Researcher: The target is a toxin from Actinomycetota.

Target sequence: MEILRSAFRHGVADEDIHHALRGALAVDEVGEDPLRYLVLGPDRAGNLLELVVLDRPQGPAVIHAMGMRPKYRSLLPKGW

Starting minibinder: MKKRSFERIMRLFELALRRLASRGLISASEARRMERAYEAAKRNPHDGESRKEFIALVFRFLEYLKELD

Backbone model:
């Protein structure tokens, strides 16, 4: 998946973004026109990240990545 | 534009499945999981939970395909 420059503002490494996508635990549909997806998944160390994936005609792109805020914990599957 | 966004996700699923199958990289159990998720999303396009699970699955498989490049 393409990762836009804006996704690196909080210092999350490229490989950690890819790791979180590969292990995506939860997705929520957020934002409208264009639609955005909140994706929750672990980095390589097992720390949870929150990503924002932008829906685009040419394919989805990560526009934001940071450590997951506690308010999104309820979206995670049981055992996380 | 939610209808068009969901149609894009469905096309990405089809592309991912075709690429994995053509390379022999998808197990029978993963193929059945993807098919069940696809059929659930298609059958219930307004069911938010089925849609979210399907989108997560598609994003995971797109990353898997990217690793194979």

Modeller: Every structure and binding outcome here is a computational prediction, not a measurement.

Researcher: What happens with lysine in place of both Gly48 and Ala56, in the binder's third helix?

Modeller: The modelled interaction gets stronger, making this mutant the incumbent, the design that further changes build on. Ala56 touched only the target's Val27, whereas the longer Lys56 lies along Ala24, Leu25, Ala26 and Val27. Lys48 just grazes target Asp28 and Glu29, and binder Arg60 gains a hydrogen bond to target Arg22's backbone. The wider packing may help, though neither change is tested alone.

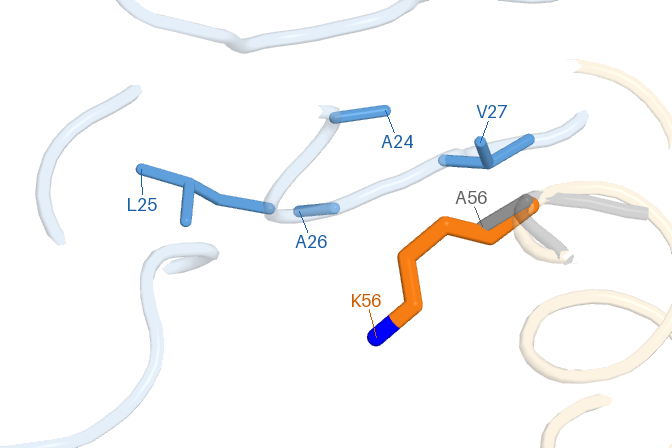
Lysine (orange) in place of Ala56 (gray), with target residues Ala24 to Val27 in blue. Dashes in these pictures mark polar contacts in a single prediction; the text follows the consensus of the predictions, so the two can differ.

Researcher: And glutamate in place of Arg4, alanine in place of Ser50, valine in place of Ile55 and glutamine in place of Arg60?

Modeller: This mutant comes out ahead in the prediction and becomes the incumbent. Val55 keeps isoleucine's hydrophobic contacts with target Val27 and Tyr37. Gln60 hydrogen-bonds to the target backbone at Ala24 instead of Arg22, while positions 4 and 50 stay off the interface. Elsewhere, binder Met1 settles against target Leu35 and Tyr37, and binder Lys2 pairs with target Asp33. No single change can claim the gain.

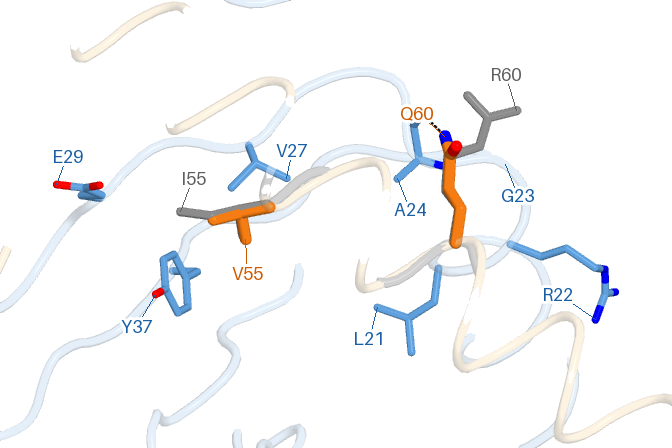
Glutamine in place of Arg60 and valine in place of Ile55, with target Arg22, Ala24, Val27 and Tyr37.

Researcher: What about alanine in place of Ser5, aspartate in place of Lys52, histidine in place of Gln60 and glutamate in place of Lys66?

Modeller: Predicted binding is about level, so the incumbent stays. Asp52 gives up lysine's salt bridge to target Asp28 and puts negative charge beside Asp28 and Glu29. However, it hydrogen-bonds to Glu29's backbone, and binder Lys48 takes over the bridge, perhaps compensating. Ala5 loses serine's hydrogen bond to target Asp55, while His60 and Glu66 bond to the target backbone at Arg22 and Met1 respectively.

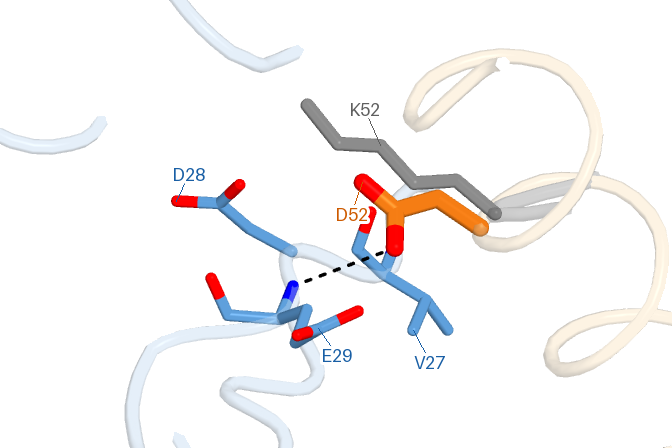
Aspartate in place of Lys52, with target Val27, Asp28 and Glu29.

Researcher: How does tyrosine in place of Arg8, in the first helix, fare?

Modeller: It is predicted to diminish binding and is dropped. Arginine forms a salt bridge with target Asp55, hydrogen-bonds to Arg56's backbone and rests against Arg56 and Pro57. Tyrosine merely brushes Pro57, suggesting that this target loop prefers a long, positive side chain.

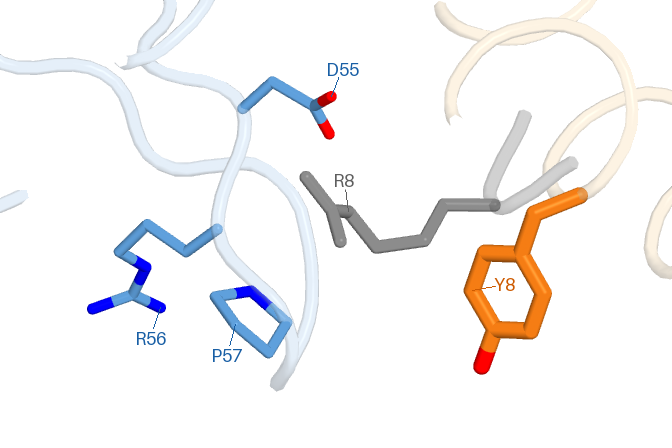
Tyrosine in place of Arg8, with target Asp55, Arg56 and Pro57.

Researcher: And arginine in place of Tyr64, in the third helix?

Modeller: That mutant is superior by the score and becomes the incumbent. Neither residue makes lasting contact with the target, so the contacts don't explain the gain.

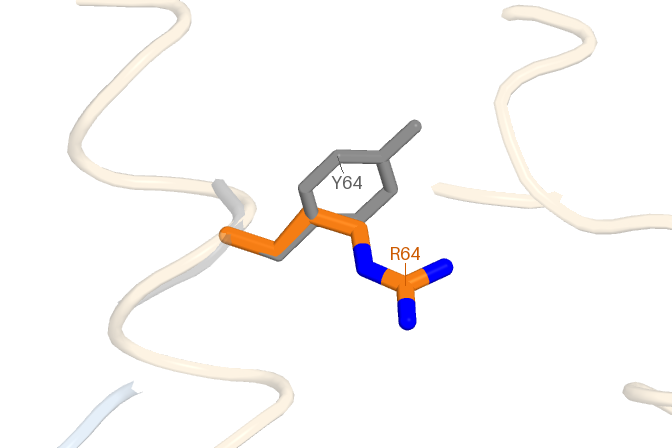
Arginine in place of Tyr64, with no target residue near enough to draw.

Researcher: What follows from methionine in place of Ile9 and leucine in place of Glu67?

Modeller: The prediction hardly moves, and neither is kept. Leu67 still touches target Arg22 but cannot form glutamate's salt bridge with it. Met9 reaches target Tyr37, which isoleucine did not, so a gain may offset a loss.

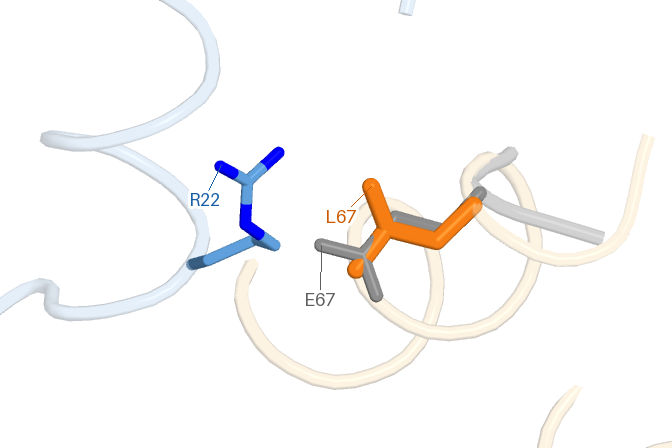
Leucine in place of Glu67, with target Arg22.

Researcher: What if the binder has asparagine in place of Met1 and alanine in place of Arg8?

Modeller: The modelled interaction gets much weaker, and the incumbent stands. Ala8 loses all of arginine's contacts with the target's Asp55 loop. Asn1 gives up methionine's packing against target Leu35 and Tyr37 and only skims Asp33. This fits the earlier sign that Arg8 matters, although both changes could contribute.

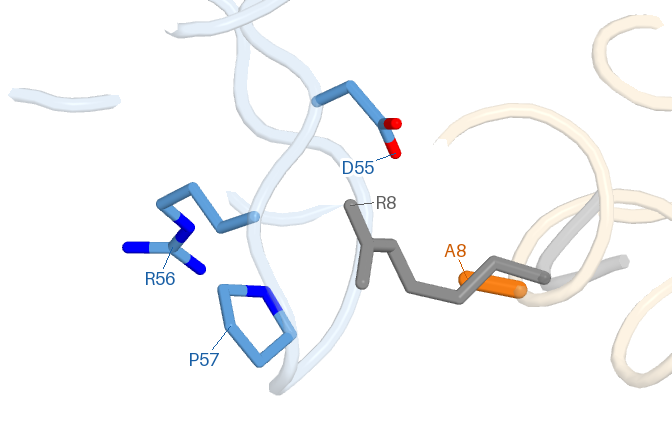
Alanine in place of Arg8, with target Asp55, Arg56 and Pro57.

Researcher: And tryptophan in place of the binder's Met1, with asparagine in place of Ser5?

Modeller: The pair comes out behind in the prediction and is set aside. Trp1 trades hydrophobic contact with target Leu35 and Tyr37 for a hydrogen bond to Glu29. Asn5 keeps the bond to target Asp55 and also touches Leu35. Either the lost packing or the extra bulk at position 5 could be responsible.

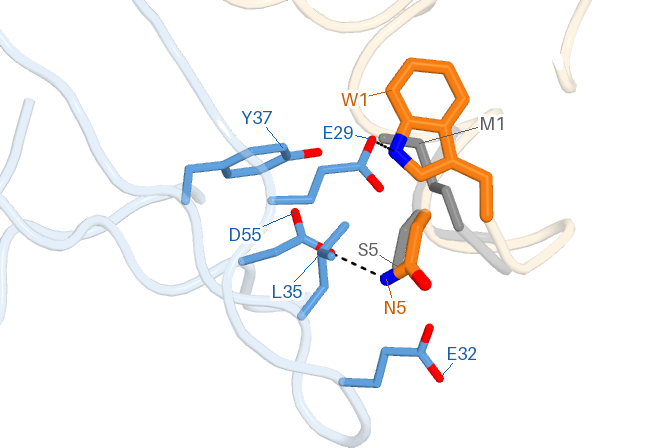
Tryptophan in place of binder Met1 and asparagine in place of Ser5, with target Glu29, Leu35, Tyr37 and Asp55.

Researcher: In the third helix, what about phenylalanine in place of Arg51, valine in place of Phe59, isoleucine in place of Glu63 and leucine in place of Lys66?

Modeller: This mutant is far inferior by the score and is discarded. It also sits differently on the target. Phe59 spanned the target's Met1, Tyr37, Val39, Val53 and Pro60, whereas the smaller valine reaches only Val27 and Tyr37. Ile63 cannot make glutamate's hydrogen bonds to target His18 and the Met1 backbone. Phe51 loses the salt bridge to target Glu29, and Leu66 leaves His18. The losses probably add up.

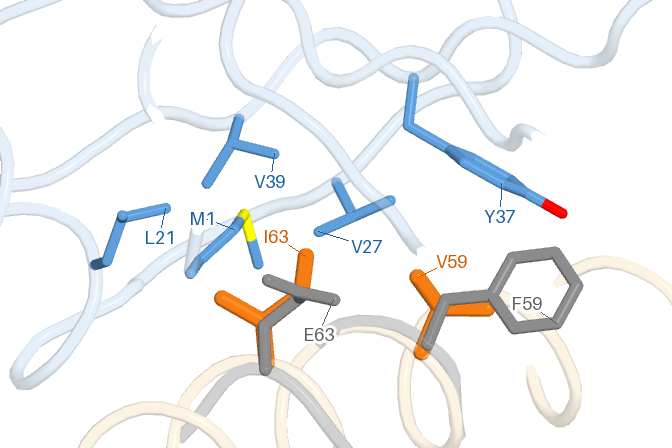
Valine in place of Phe59 and isoleucine in place of Glu63, with the old binder laid onto the new pose beside target Met1, Leu21, Val27 and Tyr37.

Researcher: How about threonine in place of Lys48, glycine in place of Val55, phenylalanine in place of Lys56 and isoleucine in place of Glu63?

Modeller: They are predicted to diminish binding sharply, so none is kept. No reliable bound arrangement emerges, leaving the new contacts unknown. Glycine removes the side chain that met target Val27 and Tyr37 and may loosen the helix, while isoleucine again lacks Glu63's hydrogen-bonding group.

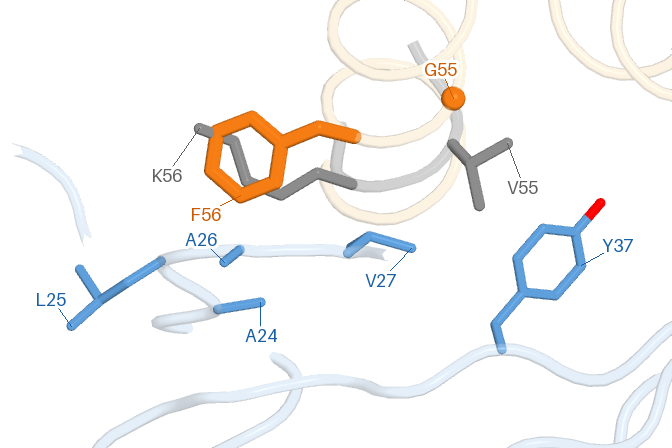
Phenylalanine in place of Lys56 and glycine in place of Val55, with target Ala24 to Val27 and Tyr37.

Researcher: What does threonine in place of Ser5 do?

Modeller: The modelled interaction gets weaker, so serine stays. Threonine retains the hydrogen bond to target Asp55 and adds packing there, so the contacts offer no clear reason. Its branched side chain may suit this helical position less well.

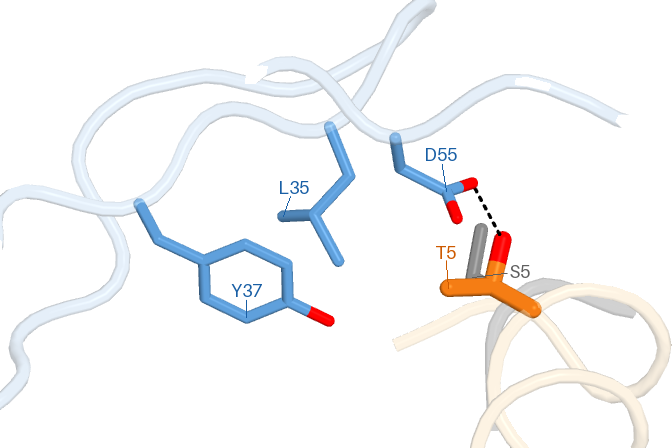
Threonine in place of Ser5, with target Leu35, Tyr37 and Asp55.

Researcher: And tyrosine in place of Arg51, with histidine in place of Lys66?

Modeller: By the score this mutant is inferior, and the incumbent holds. His66 keeps lysine's contact with target His18 and adds a hydrogen bond. Tyr51 bonds to target Tyr37 but forfeits the salt bridge to Glu29, and binder Met1 loses touch with Tyr37. The new bonds may not repay the lost charge pairing.

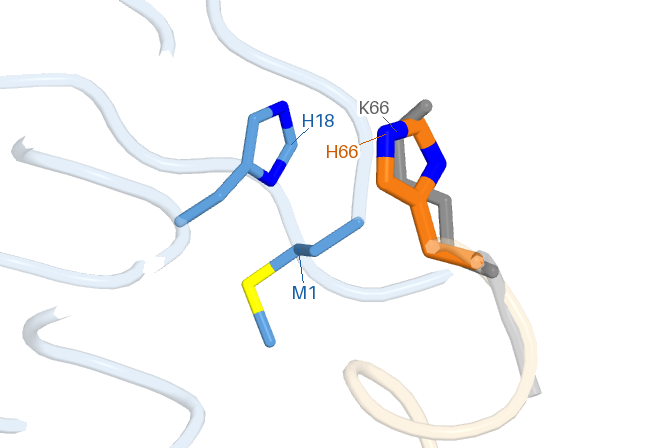
Histidine in place of Lys66, with target Met1 and His18.

Researcher: What comes of serine in place of Lys56 and lysine in place of Gln60?

Modeller: They come out behind in the prediction and are not adopted. Lys60 preserves the backbone bond to target Ala24, but the short Ser56 touches only target Val27, losing Ala24 and Leu25. That again suggests reach is useful at position 56, without isolating it.

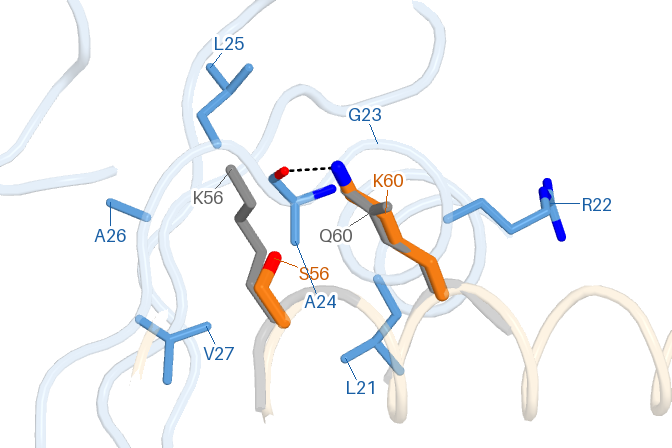
Lysine in place of Gln60 and serine in place of Lys56, with target Leu21 to Val27.

Researcher: And glutamate in place of Ala31, in the second helix?

Modeller: Predicted binding is essentially unchanged, and alanine stays. Neither side chain engages the target, which may be why the charge is tolerated.

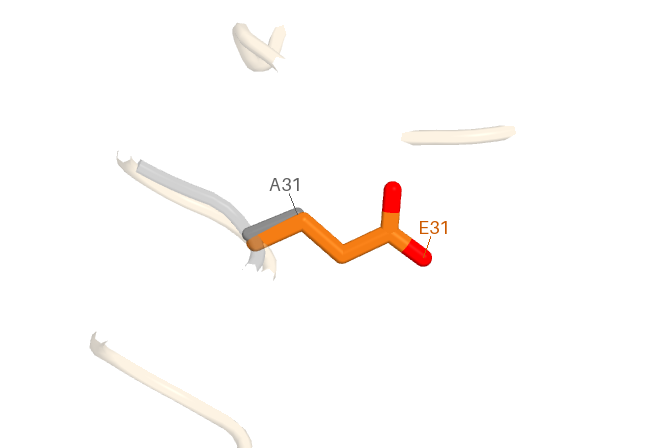
Glutamate in place of Ala31, with no target residue close enough to show.

Researcher: What about lysine in place of Phe59 and leucine in place of Lys66?

Modeller: The modelled interaction gets far weaker, leaving the incumbent in place. The mutant cannot be positioned with confidence. Lysine would bring a charge into the hydrophobic patch that phenylalanine covered, which is probably costly, though replacing Lys66 beside target His18 may also matter.

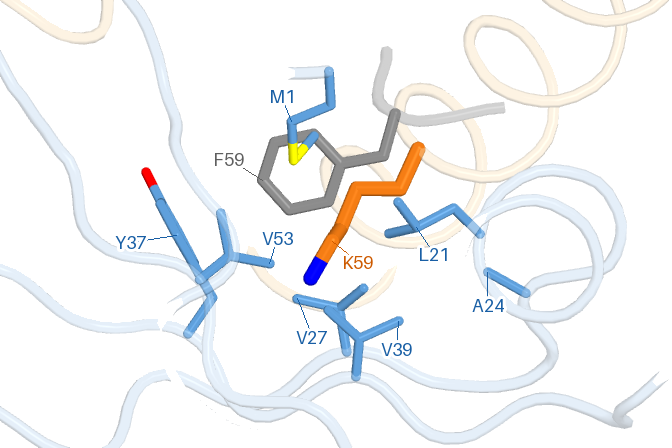
Lysine in place of Phe59, laid onto the earlier design's pose, with target Met1, Tyr37, Val39 and Val53.

Researcher: And lysine in place of Arg8, tryptophan in place of Phe59, glutamine in place of Glu63 and leucine in place of Glu67?

Modeller: This mutant falls far behind in the prediction and is dropped. Without a dependable complex, explanations are tentative. Tryptophan may be too large for phenylalanine's site, lysine may not reproduce arginine's bonds to the target's Asp55 loop, and the other changes remove negative charge near target Arg22.

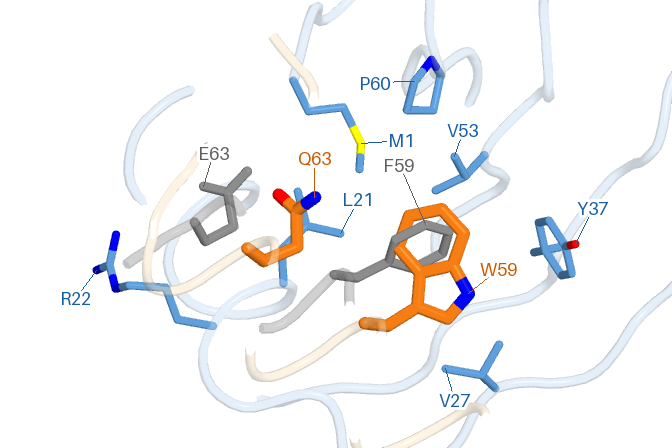
Tryptophan in place of Phe59 and glutamine in place of Glu63, with target Met1, Leu21, Arg22, Tyr37 and Val53.

Researcher: What happens with alanine in place of the binder's Leu25 and glutamine in place of Asp69?

Modeller: Together they are predicted to boost binding, and both join the incumbent. These positions lie outside the helices and have no stable target contact before or after, so the contacts leave the gain unexplained.

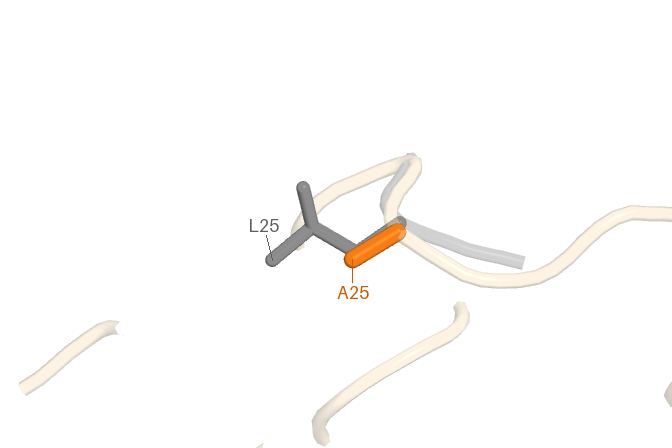
Alanine in place of binder Leu25, with no target residue near enough to draw.

Researcher: Which design is best overall?

Modeller: That last mutant, which is far superior to the start by the score and has a confidently predicted interface. It carries Glu4, Ala25, Lys48, Ala50, Val55, Lys56, Gln60, Arg64 and Gln69.

Final sequence: MKKESFERIMRLFELALRRLASRGAISASEARRMERAYEAAKRNPHDKEARKEFVKLVFQFLERLKELQ

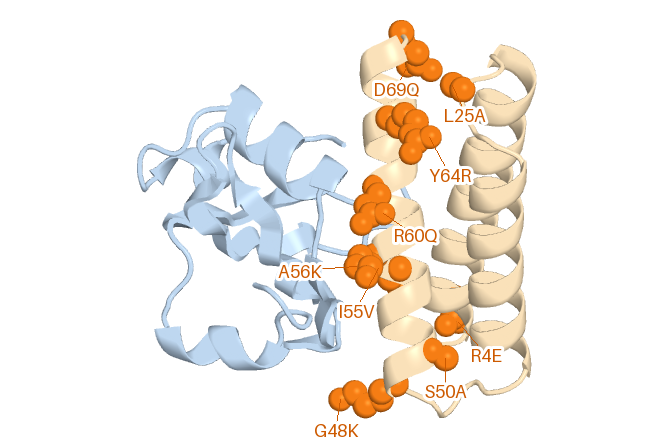
The final complex, with the target pale blue, the binder pale orange and side chains that differ from the start as orange spheres.

Researcher: What does this target want from a binder?

Modeller: The predictions favor a hydrophobic center, with binder Phe59 on the target patch around Tyr37, Val39 and Val53, an aliphatic residue at 55, and a long side chain at 56 along target Ala24 to Val27. Binder Met1 covers target Leu35 and Tyr37.

Around that center, they favor matched polar partners. Binder Arg8, Arg51 and Lys52 meet target Asp55, Glu29 and Asp28 respectively. A small Ser5 also bonds to Asp55, Gln60 to the backbone of target Ala24, and Glu63 to target His18 and Met1. Among these positions, only 5 and 8 are tested singly.

They disfavor replacing Arg8 or enlarging Ser5, and every mutant that replaces Phe59 or Glu63 fares far worse, though always alongside other changes. Positions away from the target deserve attention too, as the predicted gain from binder Arg64 shows.